An alanine near the end of a helix, offering both a methyl group and an accessible backbone, lies in the middle of the site addressed here on a multi-ubiquitin domain-containing protein from Burkholderia ubonensis.

The target sequence is: MDEQQVVDVAGGNEHHPVSIAVEVNDERVVLNERRVTGSQIKATAIAQAVPIQLSFQLILKRPGEASKVIGDDEAVTVHDGMVFKAIPADDNS

The starting design, a three-helix minibinder of 64 residues, is: QEEEEEEKIDAALSIEELAIVLEIIESLLYNMAGNKGSPLYKKLQRRYNITKKNLAKKEAAAAQ

Modelled complex:
């Protein structure tokens, strides 16, 4: 399916605007960059009306796997469908 | 209606936290400058302006 859609192939300008949809606390959050820090994920969620705070601990959930804690300054390469939880830091020891 | 939800969220954040959110939104907008027509860009720009307004309100209240 690579025909008349010349914009598709003609020189490697095939990138589209970065738009990566993830979940944060069961809310859809759209990121505009593929490589973001934990703080950026949380701030983007706040910008999209997810009721969290930047002090929350960000956790990456994967089906059937152990959760991964994402540091505030830790760079994460994000993909569509990733699921995060932001949990108050002082209650989840 | 969206503004009301954002106001509730921003009210729960400290002045420092709101400033961090603004910096991050600004950075995201800067990285998207080649795509200003996108719905996400416009949403983030609107959110930036609302958050800036809410920060100013919180700073004014703290100055009393």
């Amino acid at each position: 399916m690579d025909e008349q859609q010349v914009v598709d192939v003609a020189g490697g300008n095939e990138h589209h605007p970065v738009s990566i949809a993830v979940e944060v606390n069961d809310e859809r959050v759209v990121l505009n960059e593929r490589r973001v820090t934990g703080s950026q994920i949380k701030a983007t969620a706040i910008a999209q009306a997810v009721p969290i705070q930047l002090s929350f601990q960000l956790i990456l959930k994967r089906p059937g796997e152990a959760s991964k804690v994402i540091g505030d300054d830790e760079a994460v390469t994000v993909h569509d469908g990733m699921v995060f939880k932001a949990i108050p830091a002082d209650d989840n020891s | 209606q969206e503004e009301e939800e954002e106001e509730k969220i921003d009210a729960a954040l400290s002045i420092e936290e709101l400033a961090i959110v603004l910096e991050i939104i600004e950075s995201l907008l800067y990285n998207m400058a080649g795509n200003k027509g996108s719905p996400l860009y416009k949403k983030l720009q609107r959110r930036y302006n609302i958050t800036k307004k809410n920060l100013a309100k919180k700073e004014a209240a703290a100055a009393q």

Every structure and outcome here is computed, with no binding measurement behind it. Mutations are always in the binder, and each design is built on the running best and compared with it.

The binder's Arg47 packs against target Ala47 and hydrogen-bonds to the backbone of Ile46 and Ala47, while its Lys43 grazes target Gln48 and its Leu44 grazes Asn32 and Ala47. Would binding be better or worse after K43L, L44I and R47T? Far worse, by prediction, with no reliable pose. Threonine is probably too short to replace arginine's hydrogen bonds, though the other mutations may contribute.

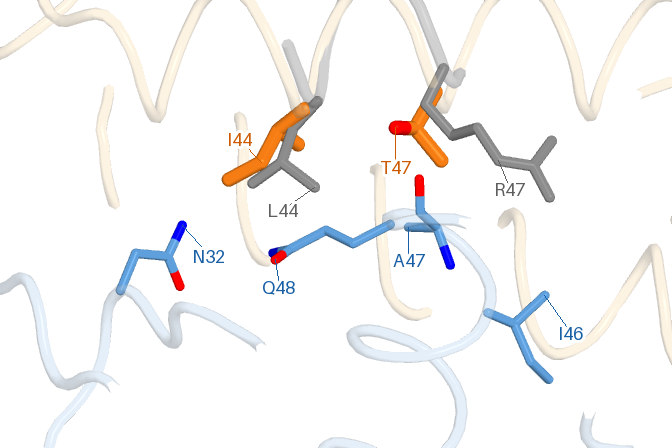
R47T and L44I, overlaid on the earlier pose near target Asn32, Ile46, Ala47 and Gln48, with old side chains gray, new ones orange and target residues blue. In every panel, a dashed line is a polar contact in that particular model; the text follows the consensus of the predictions, so the two can differ.

The binder's Glu17 brushes target Gln53, Leu54 and Ser55, its Val21 rests on Ile46 and Leu54, and its Leu40 on Val30 and Asn32. Would dropping the E17Y, V21T, L40K design mean missing a better binder? No, predicted binding falls sharply and no clear placement emerges. Putting polar groups into two largely hydrophobic contacts is a plausible cause.

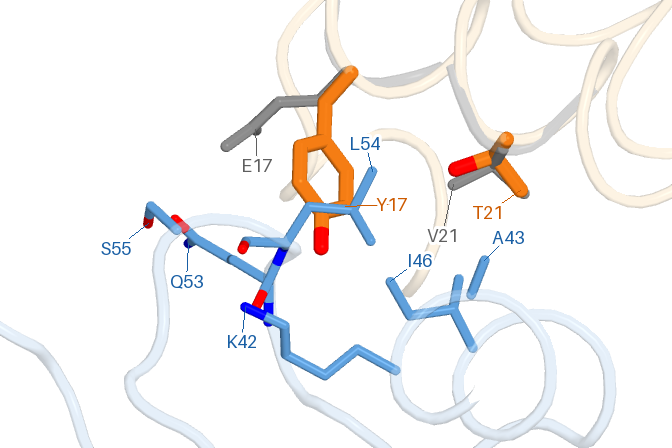
E17Y and V21T, overlaid on the earlier pose near target Ile46, Gln53 and Leu54.

What affinity change is expected from E6L, E17L and L44Q, where the old residues only skim the target, Glu6 at Ala47 and Ala49, Glu17 around Leu54, and Leu44 at Asn32 and Ala47? A large decrease, without a dependable pose. Such light contacts explain little, although the binder's Leu44 may help hold its helices together.

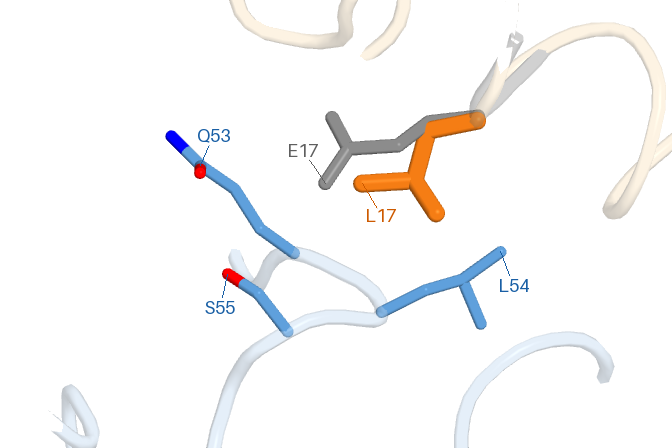
E17L, overlaid on the earlier pose beside target Gln53, Leu54 and Ser55.

The binder's Ile24 lies against target Ser39, Gln40 and Ala43, its Ser27 just reaches Gln40, and its Asn49 has no lasting contact. Would I24M, S27Q and N49K help or hurt? They help predicted binding, and this becomes the running best. Met24 covers target Gln40, Ala43 and Thr44, Gln27 makes a backbone hydrogen bond to target Asn32, and Lys49 stays off the interface. Either new contact could account for the gain.

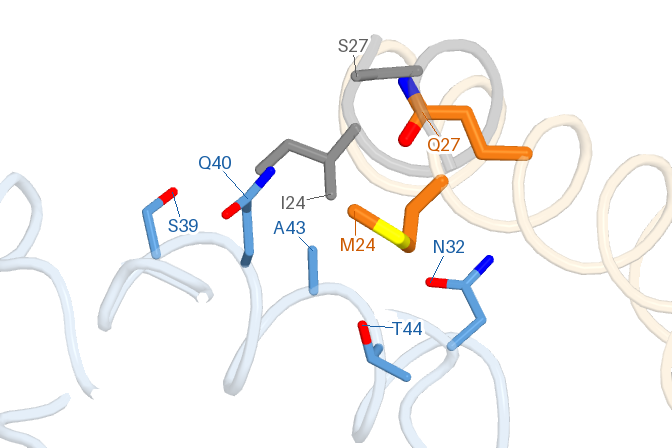
I24M and S27Q with target Asn32, Ser39, Gln40, Ala43 and Thr44.

Glu2, at the start of the binder's first helix, makes no steady contact with the target. Would skipping E2P mean missing an improvement? No, it is expected to bind about the same, and the running best stands. Proline makes no contact either, and a helix's first turn usually tolerates it.

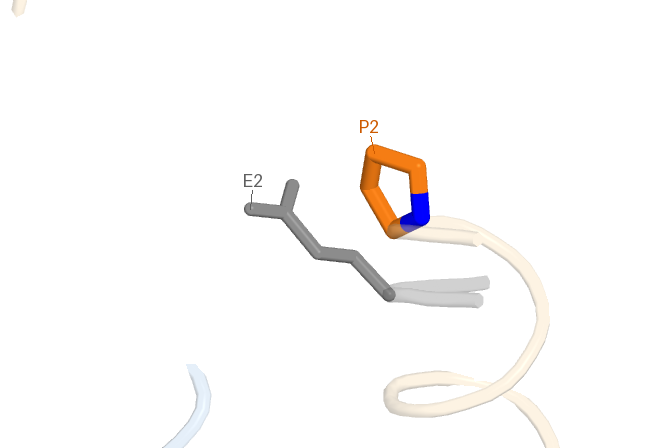
E2P, with no target residue close enough to draw.

What is the expected affinity change when E2P joins A12K and E17D, given that the binder's Ala12 touches target Gln53 and its Glu17 now leans on Leu54? An increase, and all three are carried forward. Lys12 and Asp17 keep the same partners, so the contacts offer no explanation. Since E2P alone is neutral, one or both of the others probably matter more.

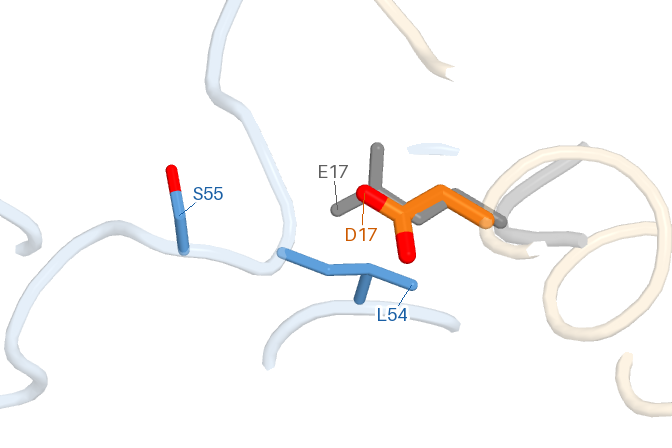
E17D beside target Leu54 and Ser55.

In the running best, Asn31 meets target Asn32, Leu40 sits against target Val30 and Gln48, and Lys43 grazes that same glutamine. Is binding better or worse after N31F, L40F and K43L? Much worse in the prediction, which cannot place the binder with confidence. Two added aromatic rings may crowd this end of the interface.

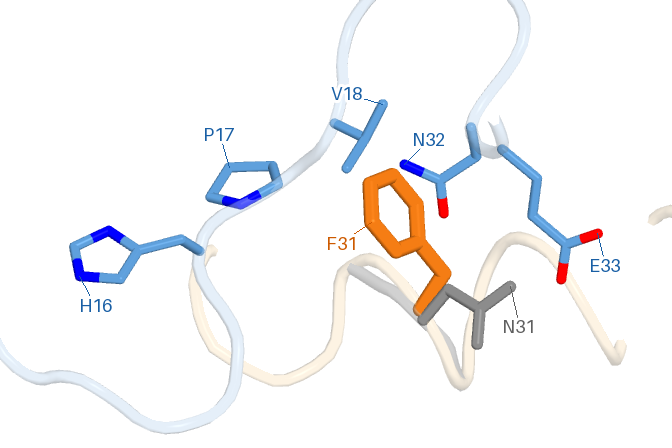
N31F, overlaid on the earlier pose near target Pro17, Asn32 and Glu33.

The binder's Ile9 nestles against target Ala49 and Pro51, its Asp17 touches Leu54, and its Tyr30 has no regular partner. Would leaving out the I9V, D17N, Y30F design lose a better binder? No, modelled binding declines steeply and the pose becomes uncertain. Each mutation looks mild, but removing a methyl group, a charge and a hydroxyl together may add up.

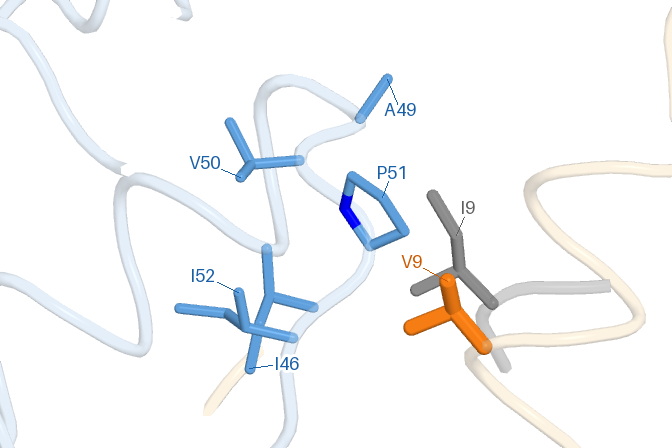
I9V with target Ile46, Ala49 and Pro51.

How should affinity respond to I9Y and L28A, which replace Ile9 on target Ala49 and Pro51, and Leu28 on target Asn32 and Thr44? With a large predicted drop, and no convincing complex. Tyrosine may be too bulky for the target loop, while alanine may leave a gap beside the target helix.

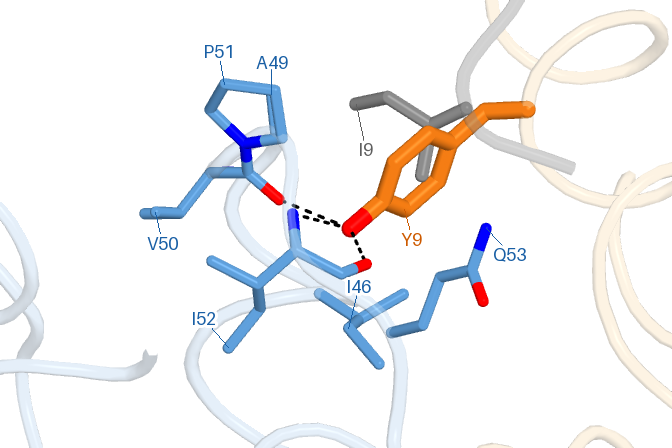
I9Y with target Ala49, Pro51 and Gln53.

The binder's Lys12 contacts target Gln53, and its Met24 spans Gln40, Ala43 and Thr44. Would K12F with M24I bind better or worse? Far worse, as computed. Phe12 still reaches target Gln53, but Ile24 keeps only Ala43. The narrower contact may matter, or phenylalanine may be a poor substitute for a charged residue beside a polar partner.

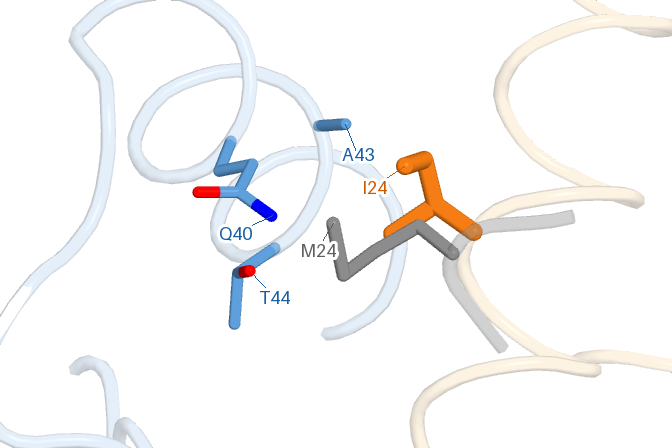
M24I with target Gln40, Ala43 and Thr44.

M24E, P39A and I50V alter that same methionine and two third-helix residues with no stable target contact. Would discarding this design sacrifice a better binder? No, it is predicted to bind worse. Glu24 touches target Ala43 and Thr44 and hydrogen-bonds to Thr44, but loses Gln40, while Ala39 and Val50 of the binder remain unengaged. The new bond may not repay the cost of partly burying a charge.

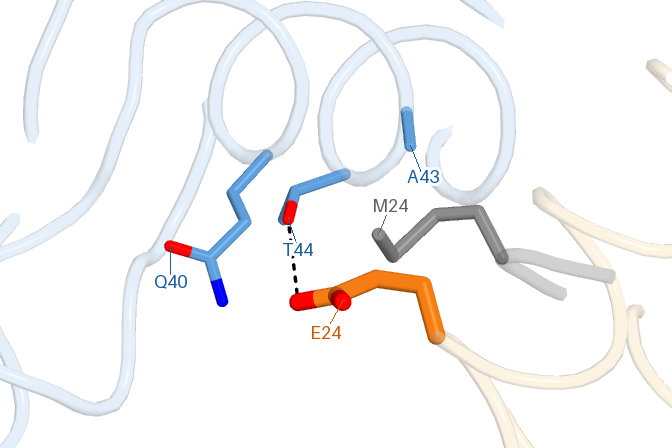
M24E with target Gln40, Ala43 and Thr44.

What affinity change is expected for L40I alone, where the leucine rests on target Val30 and Gln48? None to speak of, so leucine stays. The pose shifts, with Ile40 keeping target Gln48 and the binder's Met32 picking up Val30. That handover may compensate for the altered branching.

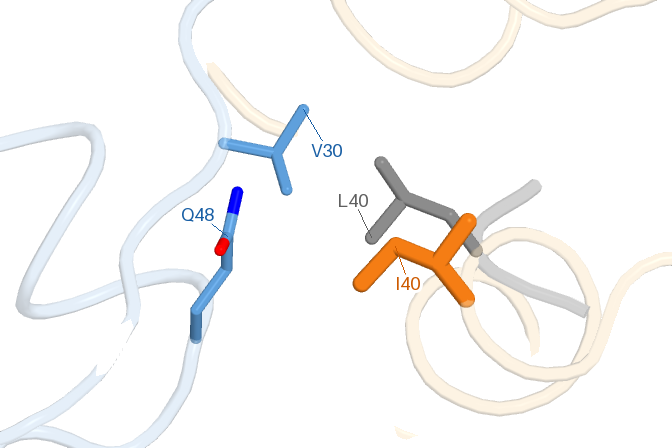
L40I with target Val30 and Gln48.

The binder's Ile9 sits against target Ala49 and Pro51, its Asp17 meets Leu54, and its Arg47 rests on Ala47 while hydrogen-bonding to the Ile46 and Ala47 backbone. Would I9F, D17S and R47K make binding tighter or looser? Much looser, as modelled, with no settled pose. Phenylalanine may crowd the target loop, and lysine's single amino group may not reproduce arginine's hydrogen bonds, but no one mutation can be singled out.

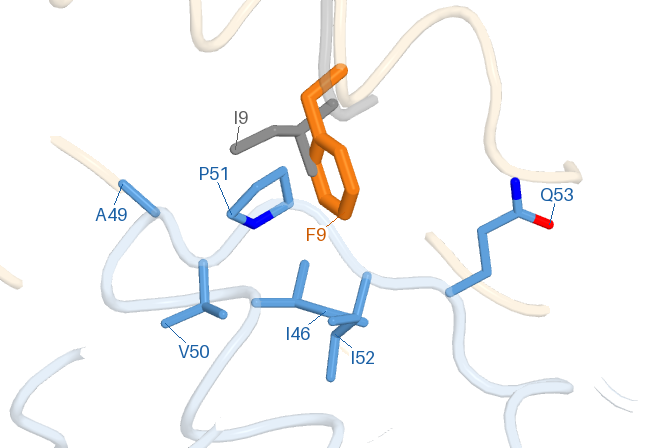
I9F, overlaid on the earlier pose near target Ile46, Ala49, Pro51 and Gln53.

The binder's Ile50 has no persistent contact with the target. Would passing over I50V by itself mean missing a better binder? Yes, it is predicted to bind better, and it joins the running best. The valine makes no steady contact either, so any effect is presumably indirect, perhaps through helix packing. This suggests that M24E or P39A lies behind the decline in the earlier design that includes it.

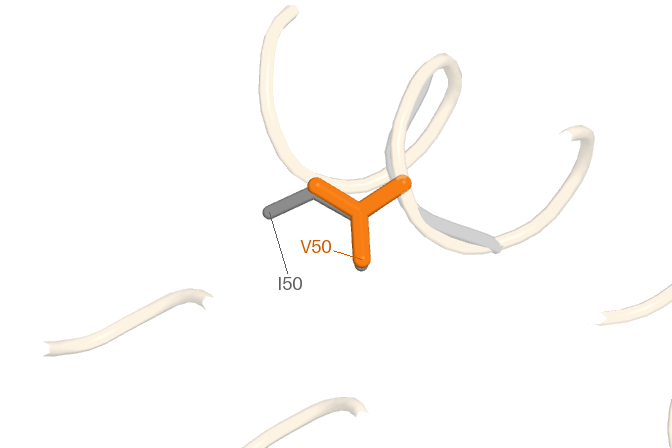
I50V, with the old binder overlaid on the new pose and no target residue near enough to draw.

The binder's Asp17 lies against target Leu54. How is affinity expected to change with D17I? It falls a long way in the prediction, with no trustworthy pose. A hydrophobic neighbour does not always call for a hydrophobic partner. Aspartate may stabilize the start of the binder's second helix, or branched isoleucine may simply fit badly.

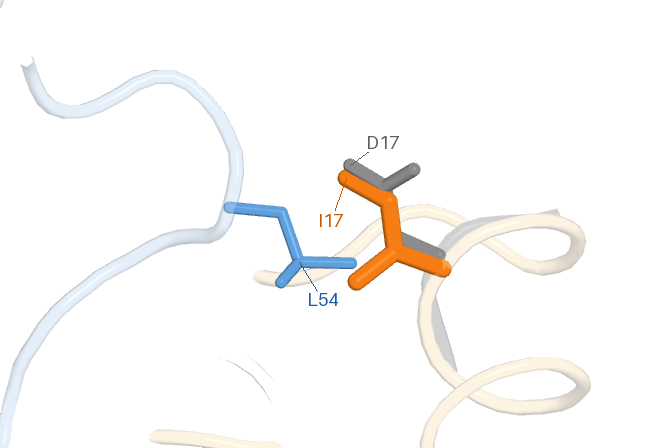
D17I, overlaid on the earlier pose beside target Leu54.

The binder's Leu28 contacts target Asn32 and Thr44, its Met32 brushes Asn32, and its Tyr48 touches Val7. What is the expected affinity change for L28T, M32Y and Y48W? A large decrease. In a shifted pose, Thr28 keeps only target Asn32, Tyr32 reaches target Pro17, and Trp48 has no steady partner. The binder's Met24 also loses Gln40, and its Tyr30 loses Gly12 and a backbone hydrogen bond with Asn13. Shrinking one second-helix side chain while enlarging another may unseat that helix.

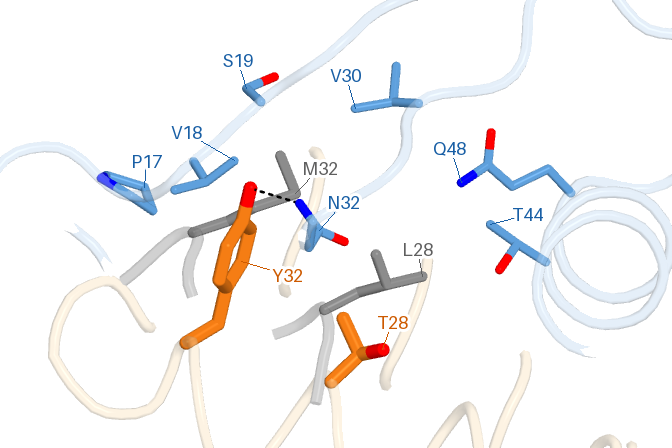
L28T and M32Y with target Pro17, Val30, Asn32 and Thr44.

Neither Ser14, in the loop between the binder's first two helices, nor Asn54, in its third, holds on to the target. Would S14P and N54V strengthen or weaken binding? They strengthen it in the prediction, and both are kept. Neither new residue engages the target, but the binder's Glu6 and Arg47 gain contact with Ala49. Its Val21 loses target Ala47, and its Tyr30 loses Gly12 and Asn13, so those contacts seem dispensable. Proline may stiffen the loop, though its share cannot be separated from valine's.

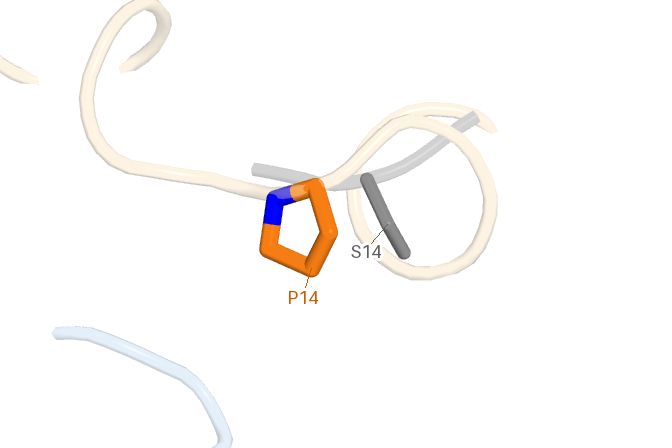
S14P, with no target residue within drawing range.

The binder's Gln1 and Ala19 lack steady target contacts, while its Met24 covers Gln40, Ala43 and Thr44. Would dropping the Q1S, A19E, M24I design forfeit a better binder? No, predicted binding is about the same, and the running best stays. Ser1 and Glu19 remain unengaged, Ile24 holds target Ala43 and Thr44, and the binder's Val21 regains Ala47. Isoleucine can evidently serve in this setting, which casts some suspicion on K12F in the earlier pairing.

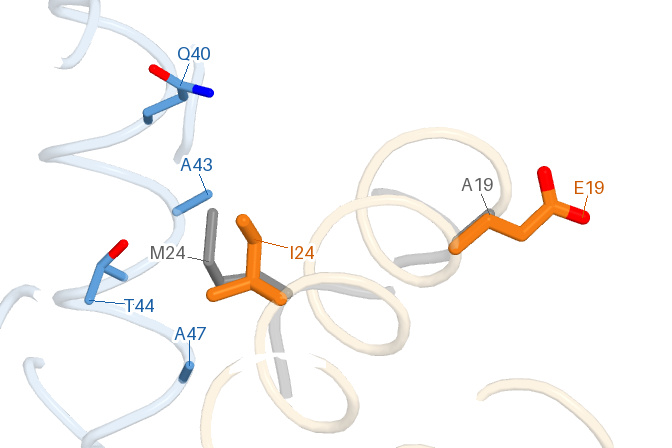
M24I and A19E with target Gln40, Ala43, Thr44 and Ala47.

What affinity change is expected from K12I, M24W and R47I, replacing Lys12 on target Gln53, Met24 on the target helix, and Arg47, which touches target Ala47 and Ala49 and hydrogen-bonds to the Ile46 and Ala47 backbone? A steep decrease, with no credible pose. An isoleucine side chain cannot donate those hydrogen bonds and tryptophan may be too large, but neither effect is isolated.

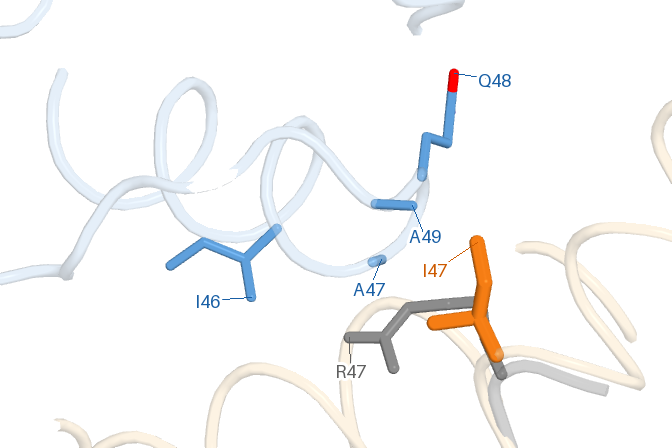
R47I, overlaid on the earlier pose near target Ile46, Ala47, Gln48 and Ala49.

The best design overall carries E2P, A12K, S14P, E17D, I24M, S27Q, N49K, I50V and N54V. It is predicted to bind far better than the start, through a confidently modelled interface.

Its sequence is: QPEEEEEKIDAKLPIEDLAIVLEMIEQLLYNMAGNKGSPLYKKLQRRYKVTKKVLAKKEAAAAQ

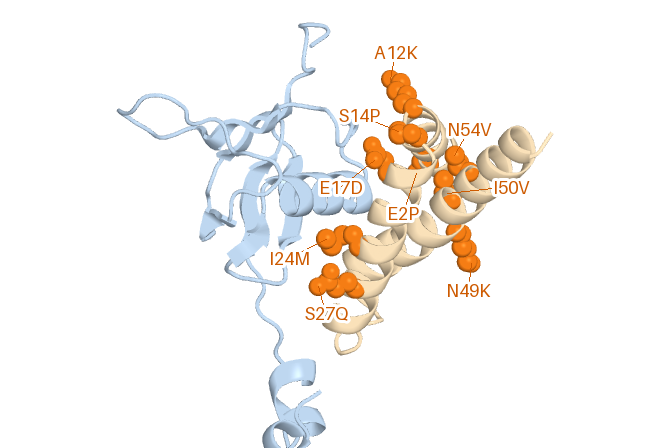
The whole final complex, with the target pale blue, the binder pale orange and side chains that differ from the start as orange spheres.

The predictions favor a binder that lays medium-sized hydrophobic side chains along the target helix: Val21 on target Ile46, Met24 across Gln40, Ala43 and Thr44, Ile25 on Ala47, and Leu28 on Thr44. On one flank, the binder's Ile9 fits target Ala49 and Pro51, its Lys12 and Leu13 meet Gln53, and its Asp17 and Ile20 meet Leu54. On the other, its Asn31 meets target Asn32, and its Met32 and Leu40 cover Val30, with isoleucine tolerated at position 40. Long basic side chains, the binder's Lys43 and Arg47, hydrogen-bond to the target backbone from Ile46 to Gln48.

The predictions argue most directly against isoleucine at binder position 17, where an acidic residue appears preferred. With less certainty, because the mutations come in groups, they disfavor replacing Ile9 or Arg47, shrinking Leu28, putting charge at positions 24 or 40, and adding aromatic bulk at the interface. They also reward some changes away from the contact surface, such as valine at binder position 50.